Client: My target is an archaeal MmcB family DNA repair protein, or possibly one domain of it: MSKDKITALEIKHALMYYFRFKRQWICASECLQNDVMAITNKGVIEVEVKISKYDLWKGEAKKRKHKWYKVGVNAHYNYLIPNKFYICIPTYLLEEAEKWVSEINKKYGIILYNKKLWIGNSIYIKKSAQILCKTFNEGLKESIMKRVCSENIGLIGNLLEENNE

The starting minibinder is: SEKERLQKIYDKLQKEYEGLEDEAPDFVQNGSTKAQREELVKKLRKVYDEVMKELGNTGSNKVEDLLTMIQSLINVVQNLQ

Backbone model:
Amino acid sequence: MSKDKITALEIKHALMYYFRFKRQWICASECLQNDVMAITNKGVIEVEVKISKYDLWKGEAKKRKHKWYKVGVNAHYNYLIPNKFYICIPTYLLEEAEKWVSEINKKYGIILYNKKLWIGNSIYIKKSAQILCKTFNEGLKESIMKRVCSENIGLIGNLLEENNE
Amino acid sequence: SEKERLQKIYDKLQKEYEGLEDEAPDFVQNGSTKAQREELVKKLRKVYDEVMKELGNTGSNKVEDLLTMIQSLINVVQNLQ
């Protein structure tokens, strides 16, 4: 883990910037207990942000959703499985992320965050994800779109509270 | 504080859901009996109802997500053969 100012929040921000402005996709943070999700023309992408080796192995690896993502698409049409999954990490964790994917699920992709680059160039797809689920889940899309609305309302509310103080 | 009380209730129910969720992938991958599926659905519905009763009025994104996840799992388990 780097103690030199890389936070999960700044990576989420960079990911959302990349998805919304570079790829022109609708995206949300903190949807269905996932860090970032995006709606693409080919399906839903889920991205989980990790900034430490400990969180990769003691946190993310222990989440039950990864068992579901291994079971496969034909058994899970109504369960909220994304079409693709990525782990996103700072560049210094690349080797650990590659080991993690090989052990947890080889279909997962890897995204790098490079803090040294301007935000618009800070996200790099190191390994493309393979398809986990062929079905484009309408319920998952709806949850993402609703979360964008809910988060916007919350941010506006926070601004109103700050201005009234 | 009310916020701390509600958070404790949420954590308890989230943990209960996670325990039940742990059973379901094996049903899909390795098979299950109708009785096993019905019992899991019954337990999941109890958790769903308790979340609605205790936390349904909060307007919380986390509560909404938990309810969505529970209902999705119920649907999956009910549609297994």
């Amino acid at each position: 883990m780097s103690k030199d100012k890389i936070t999960a929040l700044e990576i989420k921000h960079a990911l959302m910037y990349y998805f919304r402005f570079k790829r022109q996709w609708i995206c949300a943070s903190e949807c269905l207990q996932n860090d970032v999700m995006a709606i693409t023309n080919k399906g839903v992408i889920e991205v989980e942000v990790k900034i430490s080796k400990y969180d990769l192995w003691k946190g993310e690896a222990k989440k039950r959703k990864h068992k579901w993502y291994k079971v496969g698409v034909n058994a899970h049409y109504n369960y909220l499985i994304p079409n693709k999954f990525y782990i996103c990490i700072p560049t210094y964790l690349l080797e650990e992320a590659e080991k993690w994917v090989s052990e947890i699920n080889k279909k997962y992709g890897i995204i790098l965050y490079n803090k040294k680059l301007w935000i618009g160039n800070s996200i790099y797809i190191k390994k493309s994800a393979q398809i986990l689920c062929k079905t484009f889940n309408e319920g998952l899309k709806e949850s993402i779109m609703k979360r964008v609305c809910s988060e916007n309302i919350g941010l506006i509310g926070n601004l109103l509270e700050e201005n009234n103080e | 504080s009310e916020k701390e009380r509600l958070q404790k209730i949420y954590d308890k129910l989230q943990k209960e859901y996670e325990g039940l969720e742990d059973e379901a992938p094996d049903f899909v991958q390795n098979g299950s009996t109708k009785a096993q599926r019905e019992e899991l659905v019954k337990k999941l519905r109890k958790v769903y109802d308790e979340v609605m009763k205790e936390l349904g009025n909060t307007g919380s994104n986390k509560v909404e997500d938990l309810l969505t996840m529970i209902q999705s799992l119920i649907n999956v388990v009910q549609n297994l053969q």

Where do they meet?

Consultant: Binder helix 1 lies against the target's helical residues Arg64, Lys67, Trp68 and Val71, and also reaches its Gln33 and Tyr79. Binder helix 3 covers the target loops carrying Leu32, Gln33 and Asn78 through Leu80, along with the target's Trp68, Arg147 and Glu151. These structures and every binding outcome are computed, with nothing measured.

Client: What does Glu21Ile do in binder helix 1?

Consultant: It is predicted to be tolerated. Glutamate hydrogen-bonds to target Trp68 and Tyr79 and rests against the tryptophan, whereas isoleucine leans on target Arg64. Binder Asp26 gains a salt bridge to target Lys67, and binder Val76 leaves target Asn78. These changes may offset each other, and the starting design remains the parent sequence.

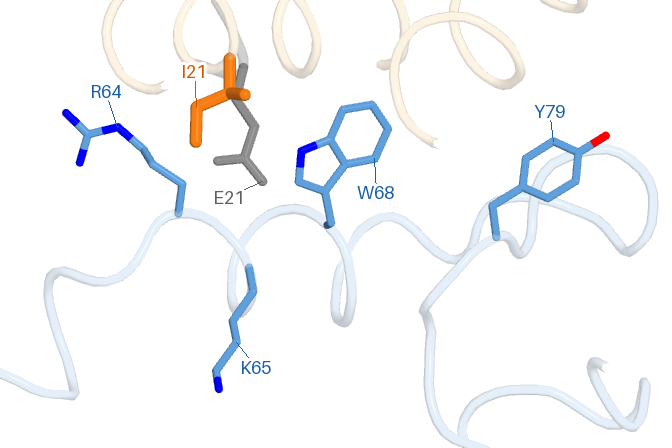
Glu21Ile near target Arg64, Trp68 and Tyr79, with the old side chain gray, the new one orange and target residues blue. Each close-up shows one of several predicted models, with close polar atoms joined by dashes; the discussion ignores those that don't recur across predictions.

Client: And Tyr10Thr, in the same helix?

Consultant: Predicted affinity is about the same. The shorter threonine gives up tyrosine's hydrogen bond to target Gln33, while binder Glu64 picks up a salt bridge to target Arg147. The hydrogen bond seems dispensable or compensated for. Tyr10 stays.

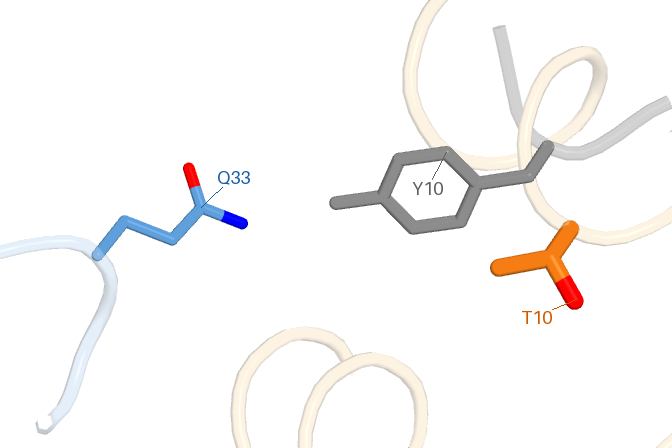
Tyr10Thr shown with target Gln33.

Client: How does Glu21Ser fare?

Consultant: This mutant is predicted to bind much like the parent sequence and is not kept. Serine only grazes target Arg64 and Trp68, without glutamate's hydrogen bonds to Trp68 and Tyr79. Together with the isoleucine result, that suggests those bonds bring little net benefit.

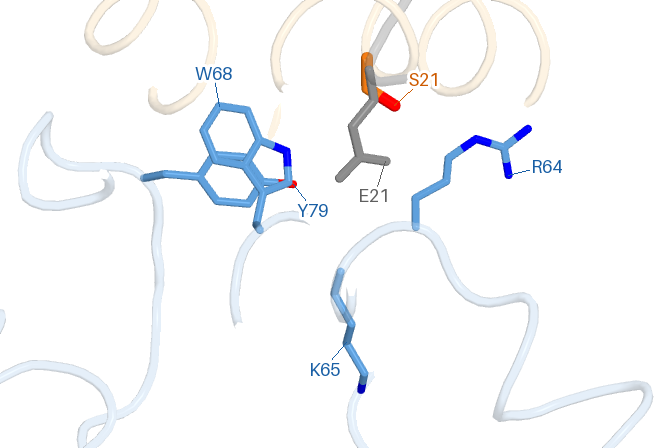
Glu21Ser with target Arg64, Trp68 and Tyr79.

Client: What about Ser72Met in helix 3?

Consultant: There is no clear predicted gain or loss, so Ser72 remains. Serine hydrogen-bonds to the backbone of target Asn78 and sits against Tyr79 and Leu80. Methionine keeps only the Leu80 contact among these and extends to target Gly139. Elsewhere, binder Tyr17 hydrogen-bonds to target Tyr79, binder Gln29 meets target Val71, and binder Val76 loses target Asn78. It looks like an even trade.

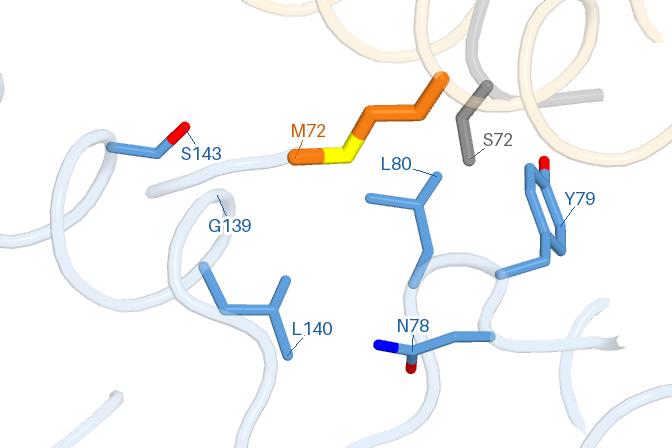
Ser72Met with target Asn78, Tyr79, Leu80 and Gly139.

Client: What happens with Asp22Trp in helix 1?

Consultant: It is predicted to be neutral and is not adopted. Aspartate forms salt bridges with target Arg64 and Lys67. Tryptophan loses them but still lies against Arg64, and binder Gln29 contacts target Val71. An aromatic face can pair well with arginine, which may make up for the missing charge.

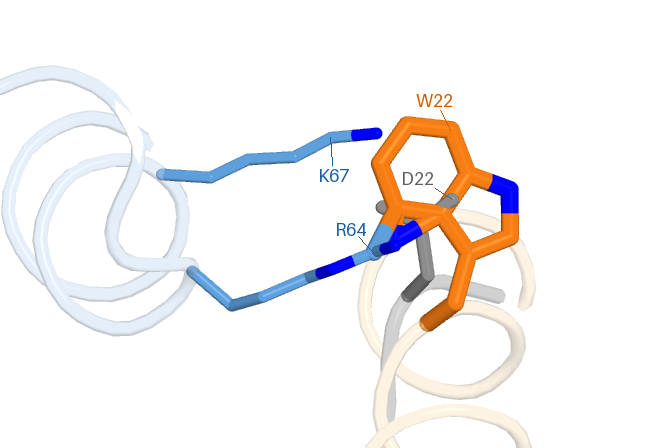
Asp22Trp beside target Arg64 and Lys67.

Client: And Asn61Glu in helix 3?

Consultant: That mutation is predicted to impair binding, so Asn61 stays. Asparagine rests on target Arg147, shares a backbone hydrogen bond with it, and hydrogen-bonds to target Glu151. Glutamate still rests on Arg147, but now forms a salt bridge to it and a hydrogen bond to target Ser150. Although binder Gln29 gains contact with target Val71, binder Asp65 loses its own bridge to Arg147 and its bond to the backbone of target Leu32. The new acid may compete with Asp65, so an added salt bridge has to be judged by what it displaces.

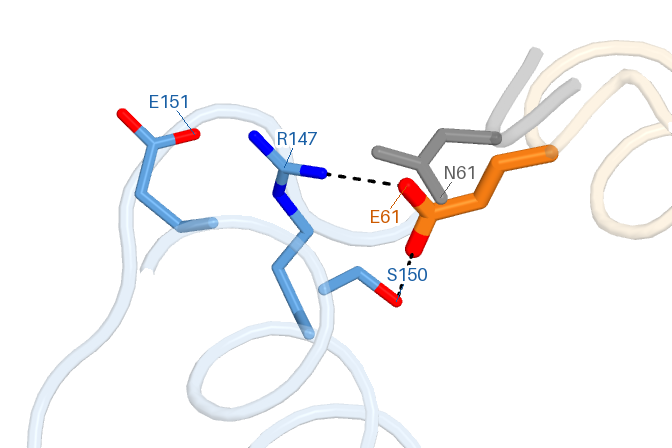
Asn61Glu with target Arg147, Ser150 and Glu151.

Client: How about Met69Asn, further along that helix?

Consultant: Predicted affinity is lower, and Met69 is retained. Methionine lies against target Gln33, while asparagine merely brushes target Leu32 and Leu80. New contacts appear from binder Gln29, Glu64 and Asp65 to target Val71, Arg147 and the Gln33 backbone, respectively. Apparently they cannot replace the packing of a long, nonpolar side chain.

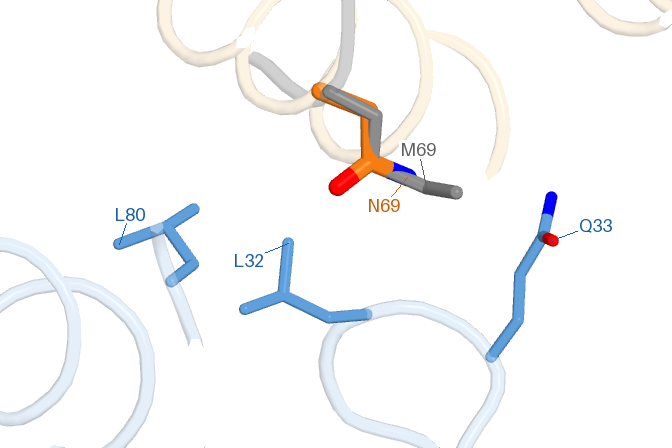
Met69Asn with target Leu32, Gln33 and Leu80.

Client: What does Gln29Glu do in helix 1?

Consultant: Predicted binding is essentially unchanged. Glutamine skims target Val71, and glutamate settles more fully against it. A negative charge offers valine nothing in particular, which may be why the closer contact has little effect. Gln29 stays.

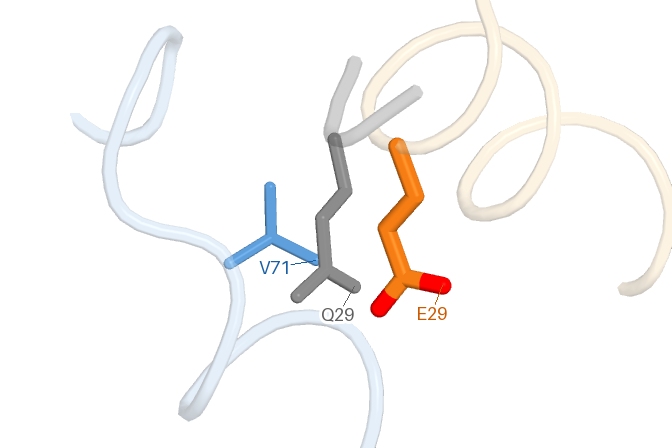
Gln29Glu beside target Val71.

Client: And Asp22Phe?

Consultant: It is predicted to be tolerated, leaving the parent sequence as it is. Like tryptophan, phenylalanine keeps contact with target Arg64 while giving up the salt bridges to Arg64 and Lys67. An acid and an aromatic ring seem to serve about equally here.

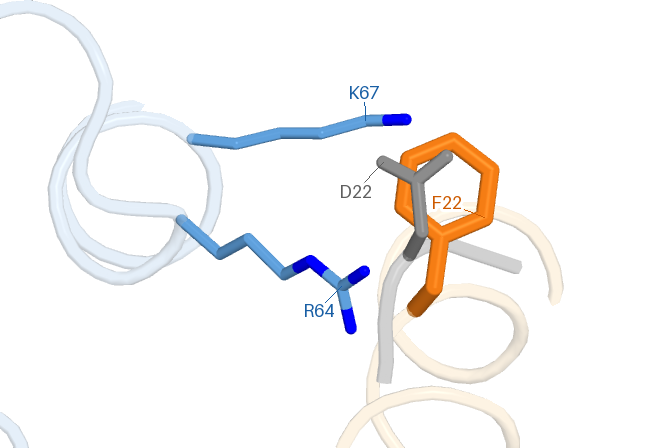
Asp22Phe beside target Arg64 and Lys67.

Client: What comes of Val28Met in helix 1?

Consultant: Predicted affinity holds level, so Val28 remains. Valine touches target Trp68 and Val71. Methionine keeps only Trp68, while binder Tyr17 gains a hydrogen bond to target Tyr79. Extra hydrophobic length appears to add nothing at this position.

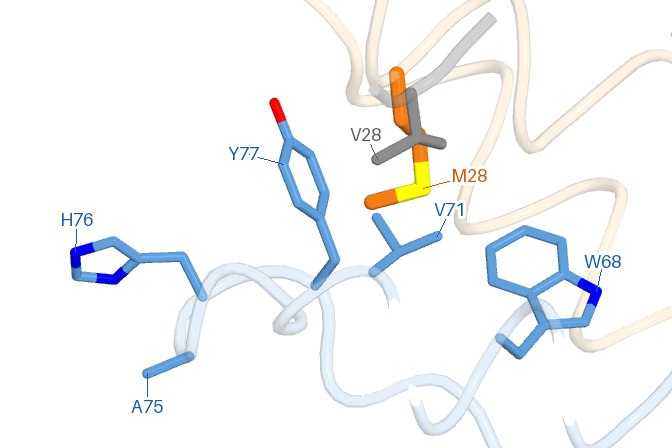
Val28Met with target Trp68, Val71 and Tyr77.

Client: And Tyr17Phe, also in helix 1?

Consultant: This is predicted to improve binding, and the mutant becomes the parent sequence. Either ring makes only glancing contact with target Tyr79, so the direct contacts do not explain the gain. Nearby, binder Glu21 now lies against Tyr79 and binder Gln29 against target Val71, while binder Val76 loses target Asn78. Removing the hydroxyl may let the helix settle differently, but that is conjecture.

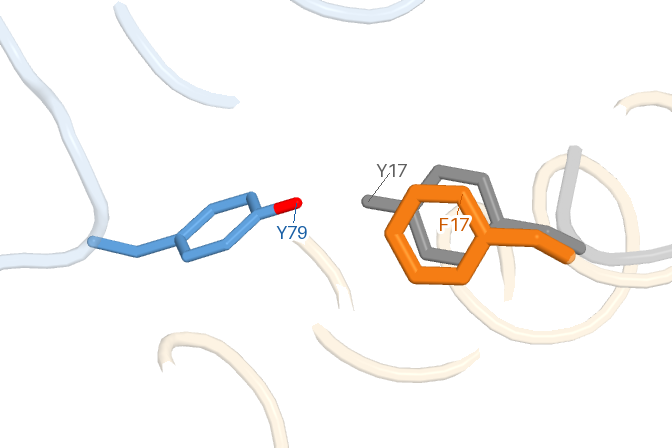
Tyr17Phe beside target Tyr79.

Client: With Phe17 in place, what does Asn30Lys do?

Consultant: It makes no appreciable difference to predicted binding and is not carried forward. Neither side chain at this helix 1 position holds a lasting contact with the target, so the added positive charge presumably has no partner there.

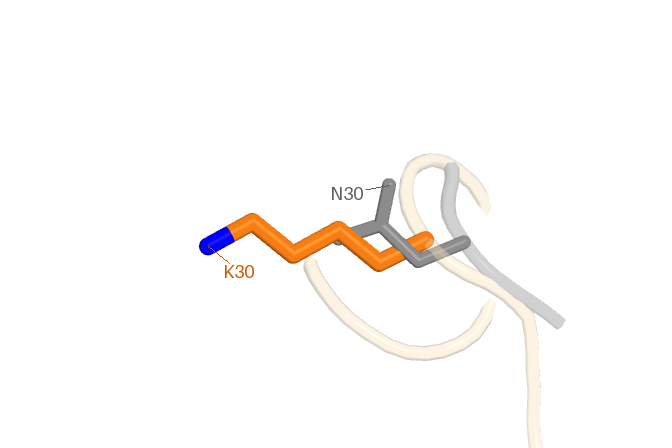
Asn30Lys, with no target residue near enough to be drawn.

Client: What about Asp65Pro in helix 3?

Consultant: The predicted loss is large, and the mutant is dropped. Aspartate sits against target Leu32, hydrogen-bonds to its backbone and forms a salt bridge with target Arg147. With proline, the binder cannot be placed reliably, so there are no new contacts to read. Proline can make neither polar interaction and probably distorts the helix as well.

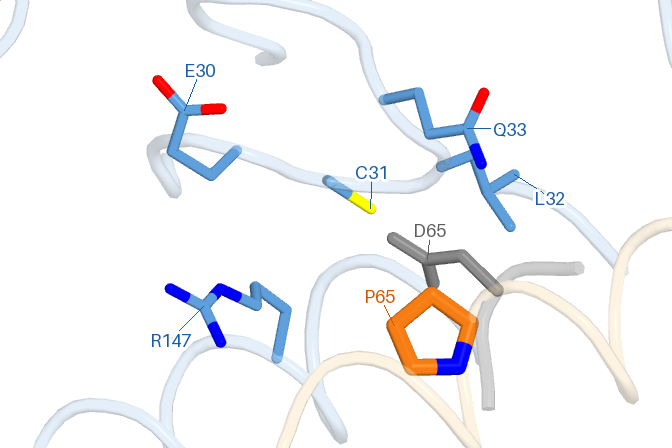
Asp65Pro with target Leu32, Gln33 and Arg147.

Client: And Asp65Glu?

Consultant: It is predicted to be severely damaging too, so Asp65 stays. Again, no trustworthy bound arrangement emerges. Glutamate keeps the charge and suits helices, but is longer by a methylene group. I infer that engaging both the target's Leu32 backbone and Arg147 depends on aspartate's particular reach.

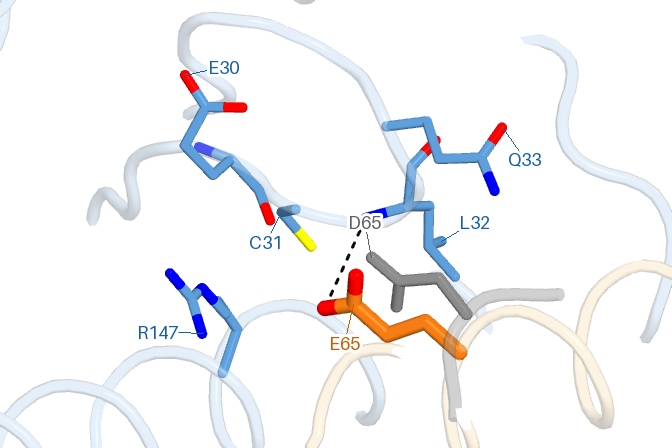
Asp65Glu with target Leu32, Gln33 and Arg147.

Client: How does Asp65Val compare with the parent sequence?

Consultant: Predicted affinity is lower, though less drastically than with proline or glutamate, and it is not kept. Valine still touches target Leu32 but cannot supply the hydrogen bond or salt bridge. Binder Tyr10 and Gln14 lose their bonds to target Gln33, and binder Asp22 stops packing against target Arg64, while binder Glu21 gains a bridge to Arg64 and contact with target Trp68. Packing alone seems to do only part of aspartate's job.

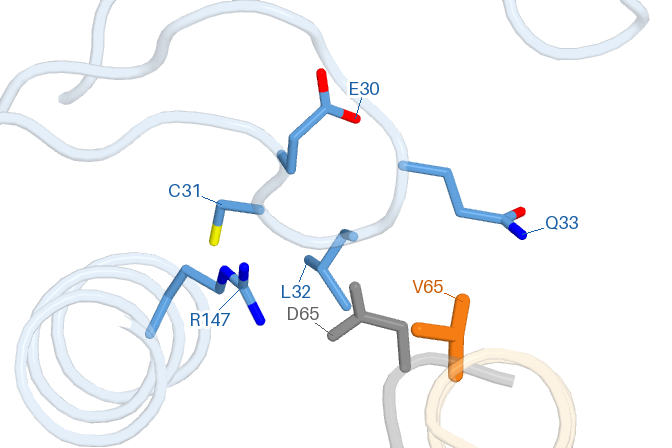
Asp65Val with target Leu32, Gln33 and Arg147.

Client: What happens with Pro25Leu in helix 1?

Consultant: It brings a large predicted gain, and Leu25 joins Phe17 in the parent sequence. In the Phe17 background, proline rests only on target Trp68, whereas leucine spans Lys67, Trp68 and Val71. Binder Glu21 also gains packing against Trp68, and binder Val28 gives up Val71. Leucine probably covers the nonpolar surface formed by the ring, the valine and lysine's carbon chain more fully. Replacing proline may also steady the helix, and this mutant cannot separate those effects.

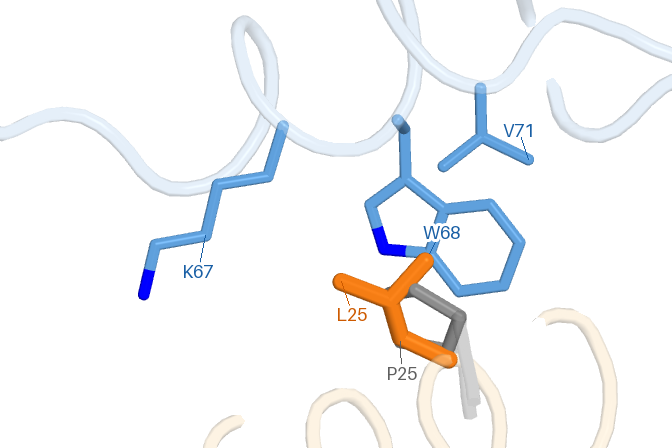
Pro25Leu with target Lys67, Trp68 and Val71.

Client: What does Tyr10Thr do in this background?

Consultant: It is again predicted to be tolerated and is not adopted. Tyrosine now only brushes target Gln33, and threonine has no persistent target contact. Binder Asp65 gains a hydrogen bond to the Gln33 backbone. Both backgrounds suggest that Tyr10 contributes little.

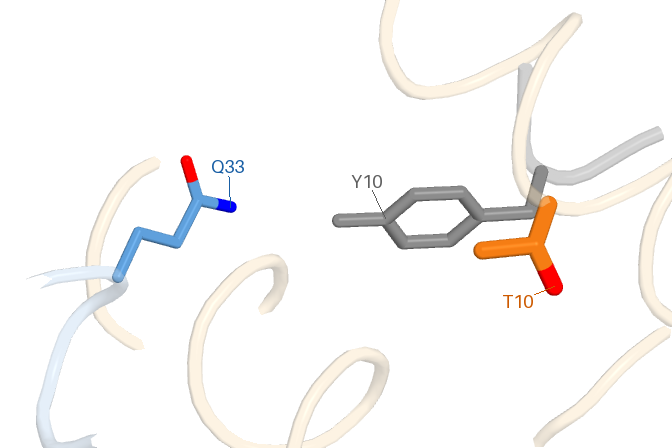
Tyr10Thr shown with target Gln33.

Client: And Gln14Ser, a turn along helix 1?

Consultant: Predicted affinity stays about where it is, and Gln14 remains. Glutamine hydrogen-bonds to target Gln33, while serine seems too short to keep hold of the target. Such a bond may be worth little when water can satisfy the same groups.

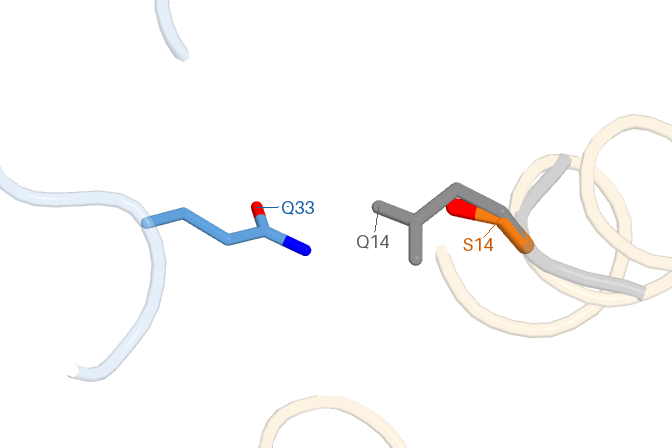
Gln14Ser shown with target Gln33.

Client: Which design comes out best overall?

Consultant: Tyr17Phe+Pro25Leu, with far higher predicted affinity than the starting design and a confidently modelled interface. Its sequence is: SEKERLQKIYDKLQKEFEGLEDEALDFVQNGSTKAQREELVKKLRKVYDEVMKELGNTGSNKVEDLLTMIQSLINVVQNLQ

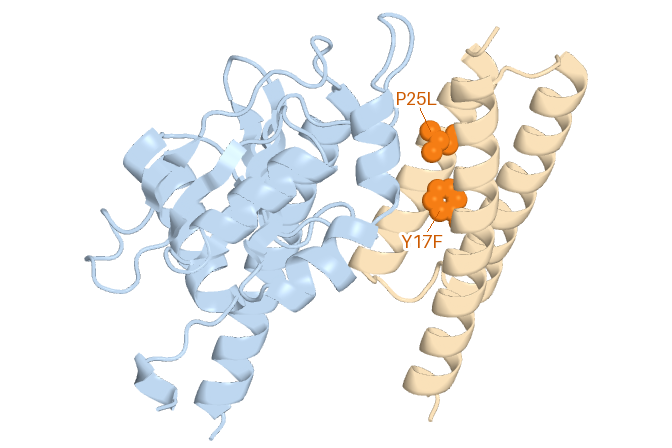
The whole final complex, with the target pale blue, the binder pale orange and the Tyr17Phe+Pro25Leu side chains as orange spheres.

Client: So what does this target want from a binder?

Consultant: On binder helix 1, the predictions favor leucine at position 25, covering target Lys67, Trp68 and Val71, and phenylalanine over tyrosine at 17, for less clear reasons. On helix 3, they favor aspartate at 65 to link the target's Leu32 backbone and Arg147, neutral asparagine at 61 beside it, and methionine's long nonpolar chain at 69 against target Gln33 and Leu80. Binder Ala24, Thr68, Leu73 and Val76 add packing around target Leu32, Trp68, Tyr77 and Tyr79, though no mutant tests them.

Binder positions 10, 14, 21, 22, 28, 29, 30 and 72 accept the individual substitutions tried, even where hydrogen bonds or salt bridges disappear. The predictions argue against glutamate at 61, a short polar residue such as asparagine at 69, and above all replacing Asp65, even with an acid as similar as glutamate.